The target was a CopY family transcriptional regulator, a member of a group of bacterial DNA-binding repressors. The site lay near its C-terminus, where helices presented a strip of nonpolar side chains bordered by charged ones, followed by a loop.

Target sequence: MDSDTRGPGSGRRRANGEREAEILATLQEAGRALTPGEVVEQLGDELTYSSVVTILSRMHAKKLLTRSQRGRAYAYTPVADEPGLAARRMQGVLDERPDREAVLMRFVDGLSDADEELLRQLLGPDPSRG

Starting minibinder, 83 residues: SHNMLLEILALFPKKQINRTDDPKIQKAWFEKLLPVTSANATPENAARYQKILDEALASSSPEEIKALAKKMVKQFFKDAAAQ

Folding the sequences together gives this model.
Amino acid sequence: MDSDTRGPGSGRRRANGEREAEILATLQEAGRALTPGEVVEQLGDELTYSSVVTILSRMHAKKLLTRSQRGRAYAYTPVADEPGLAARRMQGVLDERPDREAVLMRFVDGLSDADEELLRQLLGPDPSRG
Amino acid sequence: SHNMLLEILALFPKKQINRTDDPKIQKAWFEKLLPVTSANATPENAARYQKILDEALASSSPEEIKALAKKMVKQFFKDAAAQ
């Protein structure tokens, strides 16, 4: 929760999802498991070591990463299941929000006509349609 | 615990209820809410949802039916968060 308090401006402020996406991209580009120190090195001075450790541990708890012991630290890599990873990240975004109903209503409001028709079918016959 | 599928399936009938002022259409959509909200509910919460449905089915006011749908969905999200 404290990880979002850096900088008040939009150009300097990072949401948890944006920091996680940046770290995920770094891990994917590496093509190998990285320790928190290696992640810090790849990101330059954008994040502190302790911040990276906290974020990686959180991402692992969300099942976005696997890890193995490497000396005194863990080395992290994204889970190999790309669709599963995407699904877990969607759930994580929702879980971070205090306004879950409002977010999901916006999601429902944005559905295509084809997706709305699928929902109608899943909910059974619509007597108003005839 | 949260269930994204059930949450989406509850929000869609609520949306359809809000799109019309015809109580017959509203009630048909309201009846689709009950099995969705009750799927993982405790017996106490399911009884509460049933009572709200009963109030909606007894109403002839489109605005009252919309308010009752909002009430049921809000209670459902609150209950899901507490589990």

In the starting model, binder helix 1 laid M4, I8, L9, L11 and F12 along the strip, which included target L94, L104, M105, F107, L119 and L123. Helix 2 met the target's terminal loop, and helix 4 reached target R100, E101 and L104. All structures and outcomes here reflect a computational view of the interface, not laboratory measurements.

Each variant was made from the best design so far, called the template, and compared with it. Residues belong to the binder unless identified as the target's.

## Variant 1: W29Q+F77D

With W29Q+F77D, the binder was predicted to hold the target far less strongly. W29 in helix 2 had rested against target R120 and D126, and F77 in helix 4 against target R100, E101 and L104. The variant could not be placed reliably, so its contacts were unknown. Losing both aromatic rings probably removed useful packing, and aspartate may have been repelled by target E101, but neither change was tested alone.

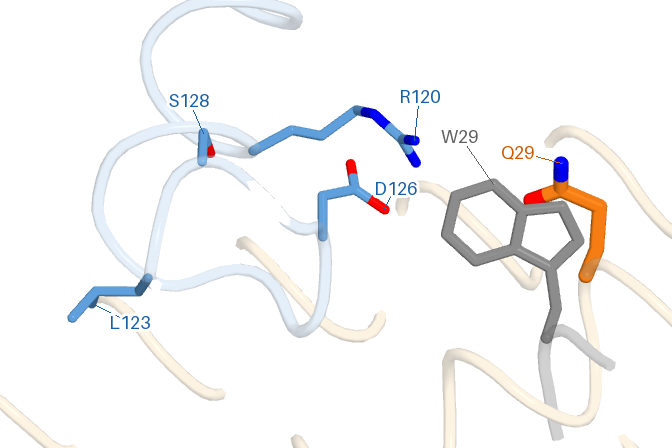
W29Q is shown with the old side chain in gray, the new one in orange, and target R120, L123, D126 and S128 in blue. The close-ups each come from a single predicted structure, whose polar contacts are dashed; the discussion ignores those that don't recur across predictions.

## Variant 2: M4R+L11F

Set against the template, M4R+L11F was much inferior in predicted binding. M4 had touched target L94 and L104, while L11 had touched target L104 and M105. No dependable binding arrangement emerged. Arginine would bring a charge to a nonpolar patch, and phenylalanine a rigid ring to a space that had held leucine. Either could have been responsible.

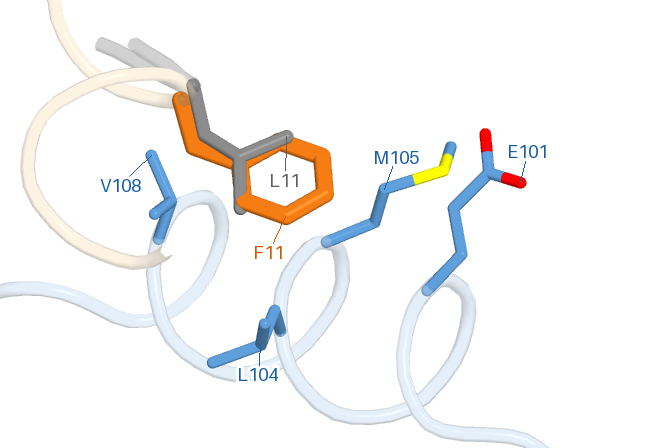
L11F is shown beside target E101, L104, M105 and V108.

## Variant 3: H2F+M4L

Computed affinity for H2F+M4L was severely compromised. H2, in the loop before helix 1, had leaned on target R100 and hydrogen-bonded to it, a bond the phenylalanine side chain cannot make. Leucine kept position 4 nonpolar, but its shorter, branched shape may have fitted target L94 and L104 less well than flexible methionine. The modelled complex was too uncertain to support one explanation over the other.

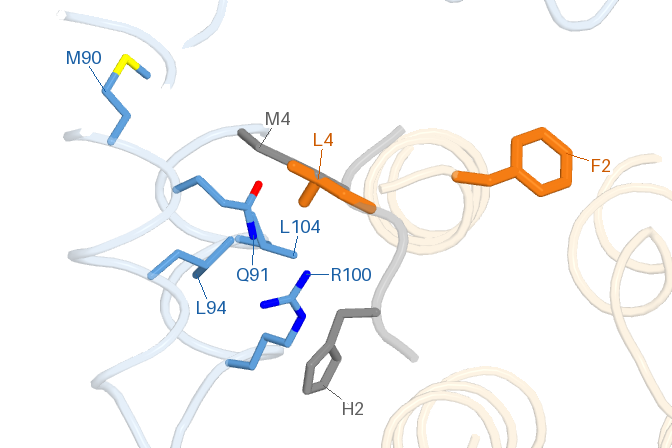
H2F and M4L are shown with target M90, Q91, L94, R100 and L104.

## Variant 4: L11G

Due to L11G, the predicted interaction was undermined. Glycine removed the side chain that had covered target L104 and M105, and the binder's position became uncertain. Glycine also favors flexibility over helix formation, so it may have loosened helix 1 as well as leaving a gap at the interface.

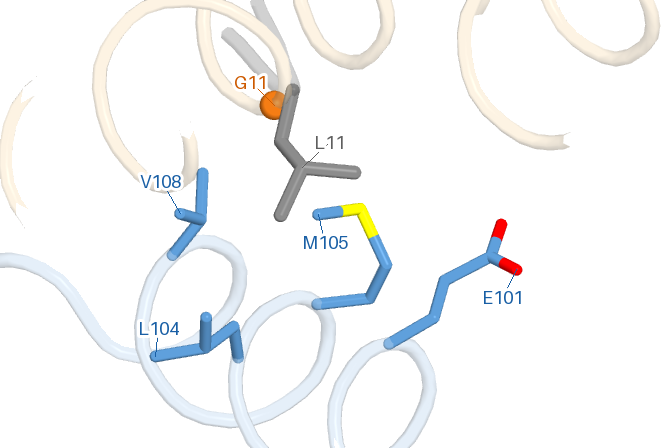
L11G is shown facing target E101, L104, M105 and V108.

## Variant 5: L11F

Changed by L11F alone, the binder was expected to bind far less strongly. Leucine's packing against target L104 and M105 gave way to a complex with no well-defined arrangement. This change was therefore sufficient for a loss like that of variant 2, although the effect of M4R remained unknown. Together with the glycine result, it suggested that position 11 needed nonpolar bulk but had little room for a ring.

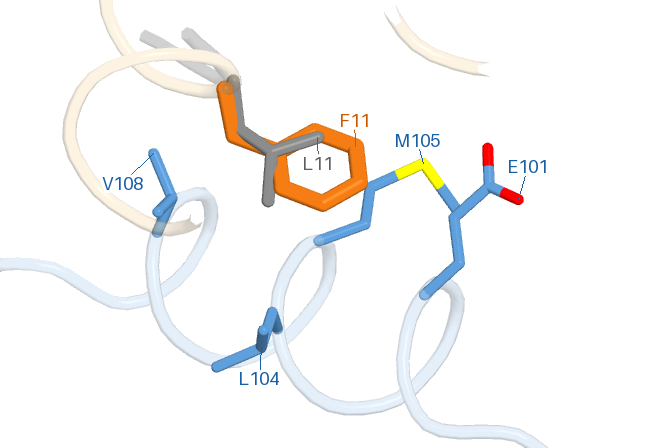
L11F is shown among target E101, L104, M105 and V108.

## Variant 6: L11V+F77M

Compared with the template, L11V+F77M showed inferior modelled binding. V11 still reached target L104 and M105, but M77 touched only target E101, giving up the ring's contacts with target R100 and L104. Elsewhere, L9 gained target L122, and K15 lost its salt bridge to target E116. Reduced coverage at position 77 was a plausible cause, though the smaller valine may also have contributed. The starting design remained the template.

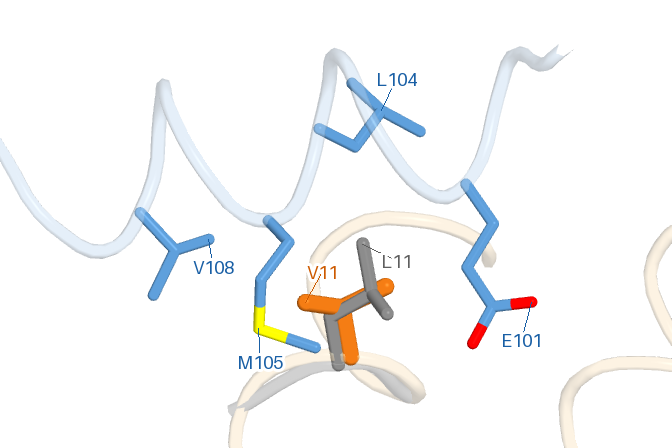
L11V is shown near target E101, L104, M105 and V108.

## Variant 7: H2Q+L11I

Predicted affinity for H2Q+L11I was improved. Q2 stayed against target R100, without histidine's hydrogen bond. I11 kept target L104 and M105 and also reached target V108. Isoleucine has the same size as leucine but branches nearer the backbone, which may have matched this nonpolar patch more closely. The gain could be assigned only to the pair, and both changes entered the template.

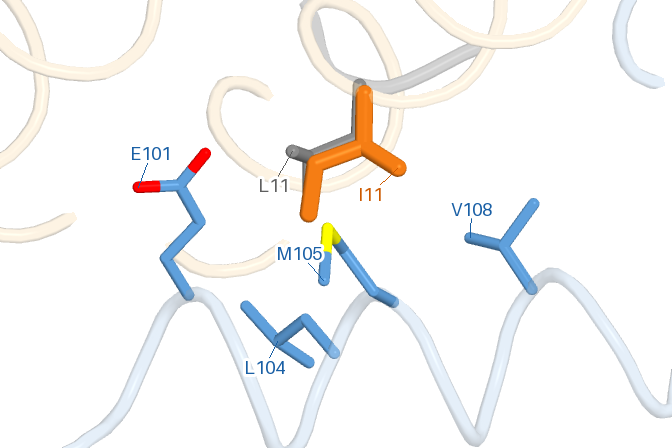
L11I is shown with target E101, L104, M105 and V108.

## Variant 8: L9A+K74R

L9A+K74R weakened the computed interaction. L9 had lain against target L122 and L123, whereas alanine only grazed the latter. In helix 4, position 74 made marginal contact with target E101 as either lysine or arginine. Since that exchange preserved the charge, lost leucine-to-leucine packing seemed the likelier explanation.

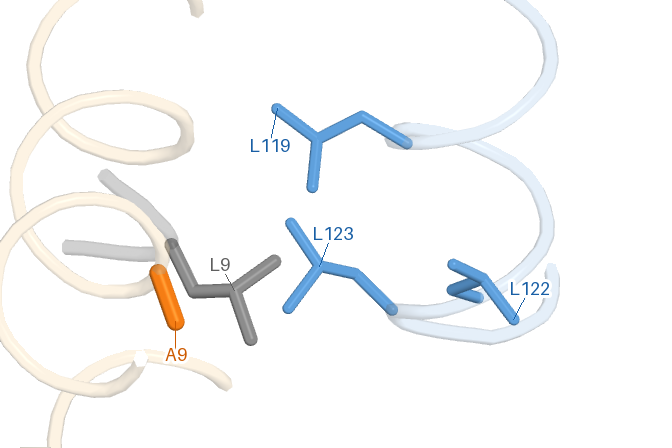
L9A is shown opposite target L119, L122 and L123.

## Variant 9: F12L

When the binder carried F12L, it was predicted to bind more strongly. Leucine retained the contacts with target E116, L119 and R120 but no longer reached target L123. Nearby, Q16 settled against target R120, and I8 lost touch with target L119.

The contacts alone did not explain the gain. A smaller side chain may have let helix 1 sit more comfortably against the target, a reminder that touching more residues need not mean fitting better. F12L was carried forward.

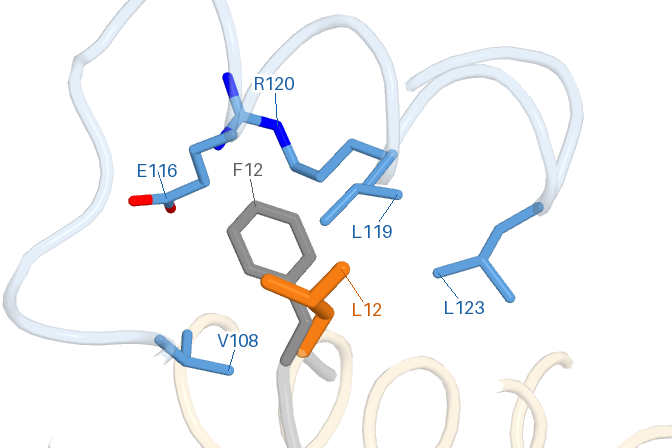
F12L is shown with target V108, E116, L119, R120 and L123.

## Variant 10: E7K

Against the new template, E7K was far inferior in predicted binding. E7 had formed a salt bridge with target R100 and rested on target L104, while the lysine variant had no trustworthy placement. Reversing the charge probably turned attraction to the arginine into repulsion.

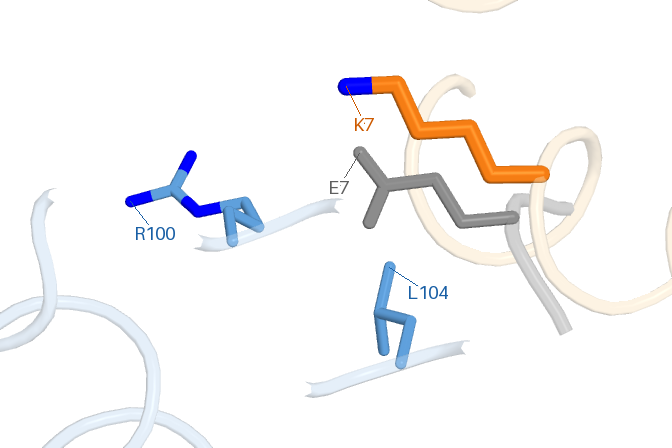
E7K is shown beside target R100 and L104.

## Variant 11: I11A+Q16L

Modelled affinity for I11A+Q16L was compromised. A11 still touched target M105 and V108 but fell short of target L104. L16 lay against target R120, as glutamine had.

The effects spread along helix 1. E7 added packing with target R100, and L12 with target V108 and L123. However, I8 lost target V108, and K14 and K15 lost their salt bridges to target E101 and D109, respectively. Underfilling position 11 would agree with the glycine and valine variants, though a cost from Q16L could not be excluded.

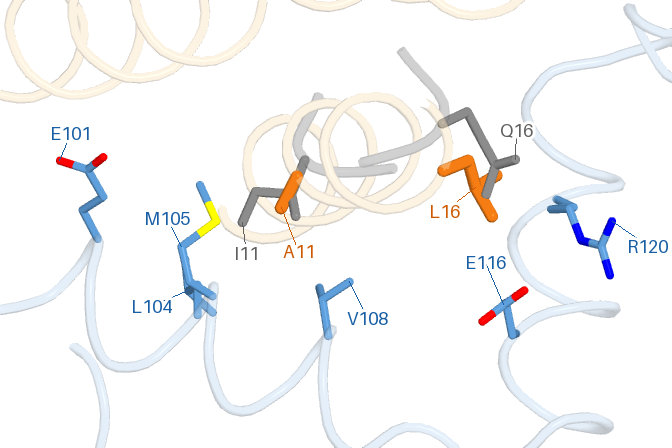
I11A and Q16L are shown with target E101, L104, M105, V108, E116 and R120.

## Variant 12: K14V+F77D

Owing to K14V+F77D, the predicted interaction was badly undermined. Valine could not keep K14's salt bridge to target E101, and aspartate replaced the ring that had covered target R100, E101 and L104. No reliable complex was obtained. The pair removed a positive charge and added a negative one near the same target glutamate, which was probably unfavorable. Both variants containing F77D had fared very poorly, casting suspicion on it without isolating it.

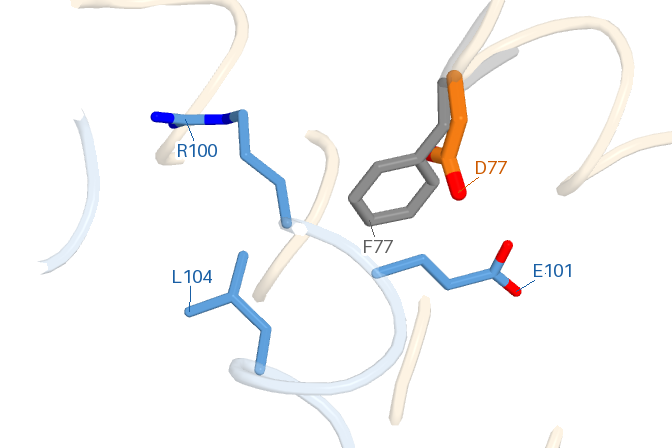
F77D is shown near target R100, E101 and L104, with the variant laid onto the earlier design's pose.

## Variant 13: I8K+I25Y

With I8K+I25Y, the binder was expected to bind much more weakly. I8 had nestled against target F107 and V108, and I25 in helix 2 had touched target S128. The variant's contacts could not be established. Burying lysine in a nonpolar patch would strip water from its charge without offering a partner, a likely penalty, although the larger tyrosine may also have interfered.

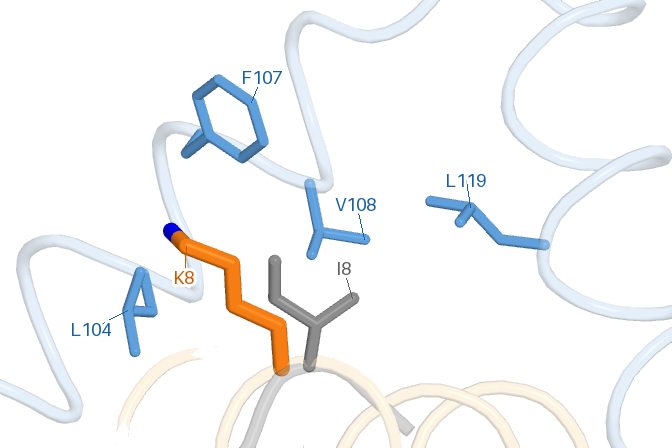
I8K is shown near target L104, F107, V108 and L119, with the variant superimposed on the earlier design's pose.

## Variant 14: V73H

Next to the template, V73H proved inferior in computed binding. V73 in helix 4 had only brushed target E101, whereas histidine pressed against it and formed a hydrogen bond. E7 also gained packing with target R100. However, K14 lost its salt bridge to target E101, and F77 lost contact with target R100. The new bond may have been worth less than the interactions it displaced.

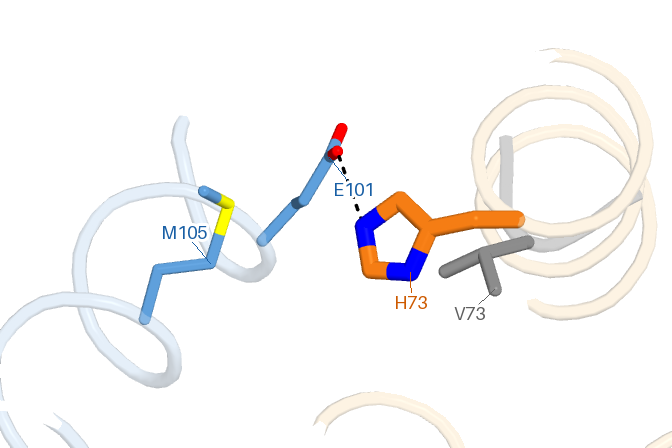
V73H is shown with target E101 and M105.

## Variant 15: Q2H+L12F

For Q2H+L12F, which restored two starting residues, predicted affinity was reduced. H2 recovered its hydrogen bond to target R100, and F12 again reached target L123. Meanwhile, I8 traded target V108 for target L119, and Q16 lost its packing with target R120. The result agreed with the preference for leucine seen in variant 9, but left the separate effect of position 2 unresolved.

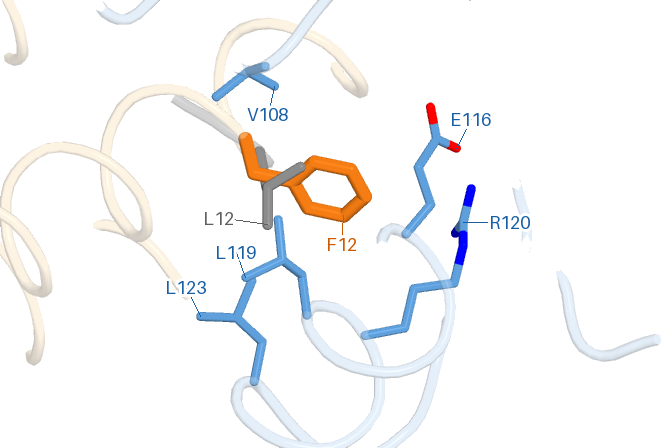
L12F is shown among target V108, E116, L119, R120 and L123.

## Variant 16: P13A+Q16F

Through P13A+Q16F, the modelled interaction was reinforced. P13 had rested on target L123, which alanine scarcely reached. F16, however, spanned target E116, R120 and L123, where glutamine had met only the arginine. M4 gained target Q91, W29 gained target L123, and K74 formed a salt bridge with target E101. I8 lost target V108, and R19 was no longer close to the like charge of target R120.

The ring probably suited the leucine and the hydrocarbon stems of the charged target residues. Replacing proline, which lacks the backbone hydrogen needed for regular helical bonding, may also have relaxed helix 1. Both changes joined the template, their separate contributions unknown.

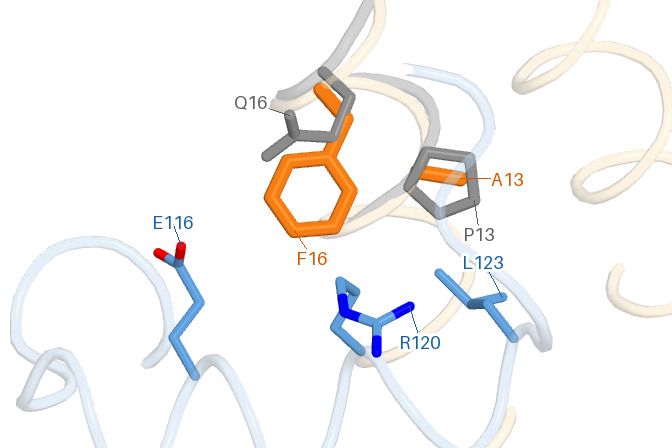
P13A and Q16F are shown with target E116, R120 and L123.

## Variant 17: E7D

Carrying E7D, the binder was predicted to bind about as strongly as before. Aspartate preserved both the salt bridge to target R100 and the contact with target L104. Read alongside E7K, this suggested that charge mattered more here than side-chain length. The template kept E7.

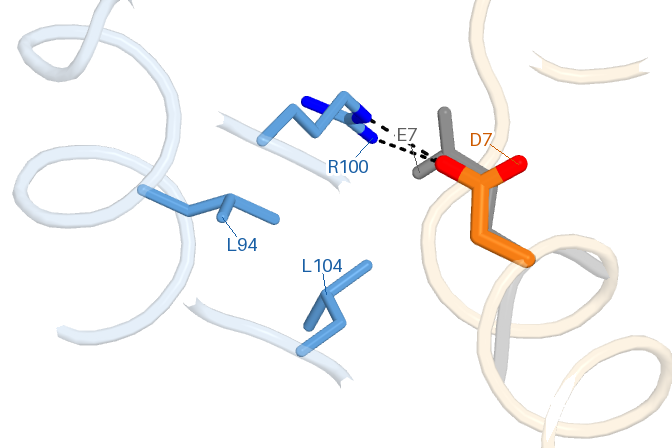
E7D is shown near target L94, R100 and L104.

## Variant 18: L12I+K15F

Set against the template, L12I+K15F was greatly inferior in predicted binding. I12 kept target L119 but exchanged target E116 for target V108. F15 touched target E116, yet could not replace lysine's salt bridges to target D109 and E116. Elsewhere, Q2 lost target R100, M4 lost target L104, and F16 lost target L123. Such scattered losses suggested a shift of helix 1, caused by the missing charge, the altered branching or both. Neither change was kept.

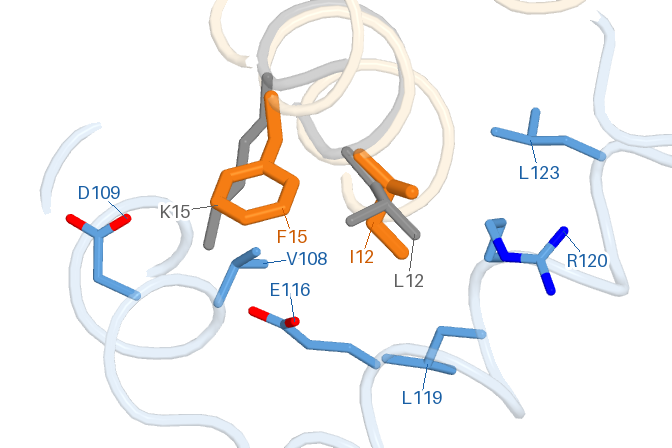
L12I and K15F are shown with target V108, D109, E116, L119, R120 and L123.

## The resulting design and the target's preferences

The best design was variant 16, which carried H2Q+L11I+F12L+P13A+Q16F and was predicted to bind far better than the start.

Final sequence: SQNMLLEILAILAKKFINRTDDPKIQKAWFEKLLPVTSANATPENAARYQKILDEALASSSPEEIKALAKKMVKQFFKDAAAQ

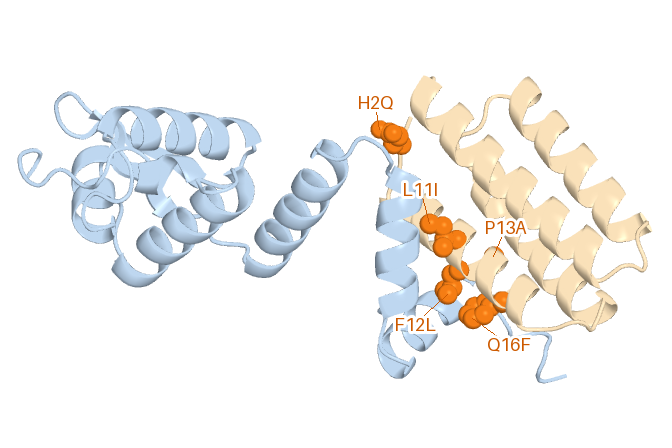
The whole final complex is shown with the target in pale blue, the binder in pale orange, and side chains that differ from the start as orange spheres.

The predictions favored a closely fitted nonpolar face on helix 1, with M4, I8, L9, I11 and L12 following the target's strip from L94 to L123. Position 11 did best with a medium-sized aliphatic side chain against target L104, M105 and V108, and position 12 preferred leucine to phenylalanine. An aromatic ring at 16, introduced together with alanine at 13, was favored over target E116, R120 and L123. W29 and F77 supplied further aromatic packing from helices 2 and 4, although the evidence for keeping them came from paired changes.

Around that face, the models favored complementary charges: glutamate or aspartate at 7 for target R100, and lysine at 15 for target D109 and E116. In the final model, R19 also paired with target E116, and K74 with target E101.

The clearest predicted liabilities were lysine at 7, glycine or phenylalanine at 11, and histidine at 73. Paired changes also cautioned against placing charges at 4, 8 or 77, trimming 9 or 11, and removing the charge at 15. Overall, the predictions favored fit and charge matching across the whole interface over an extra contact gained at its neighbors' expense.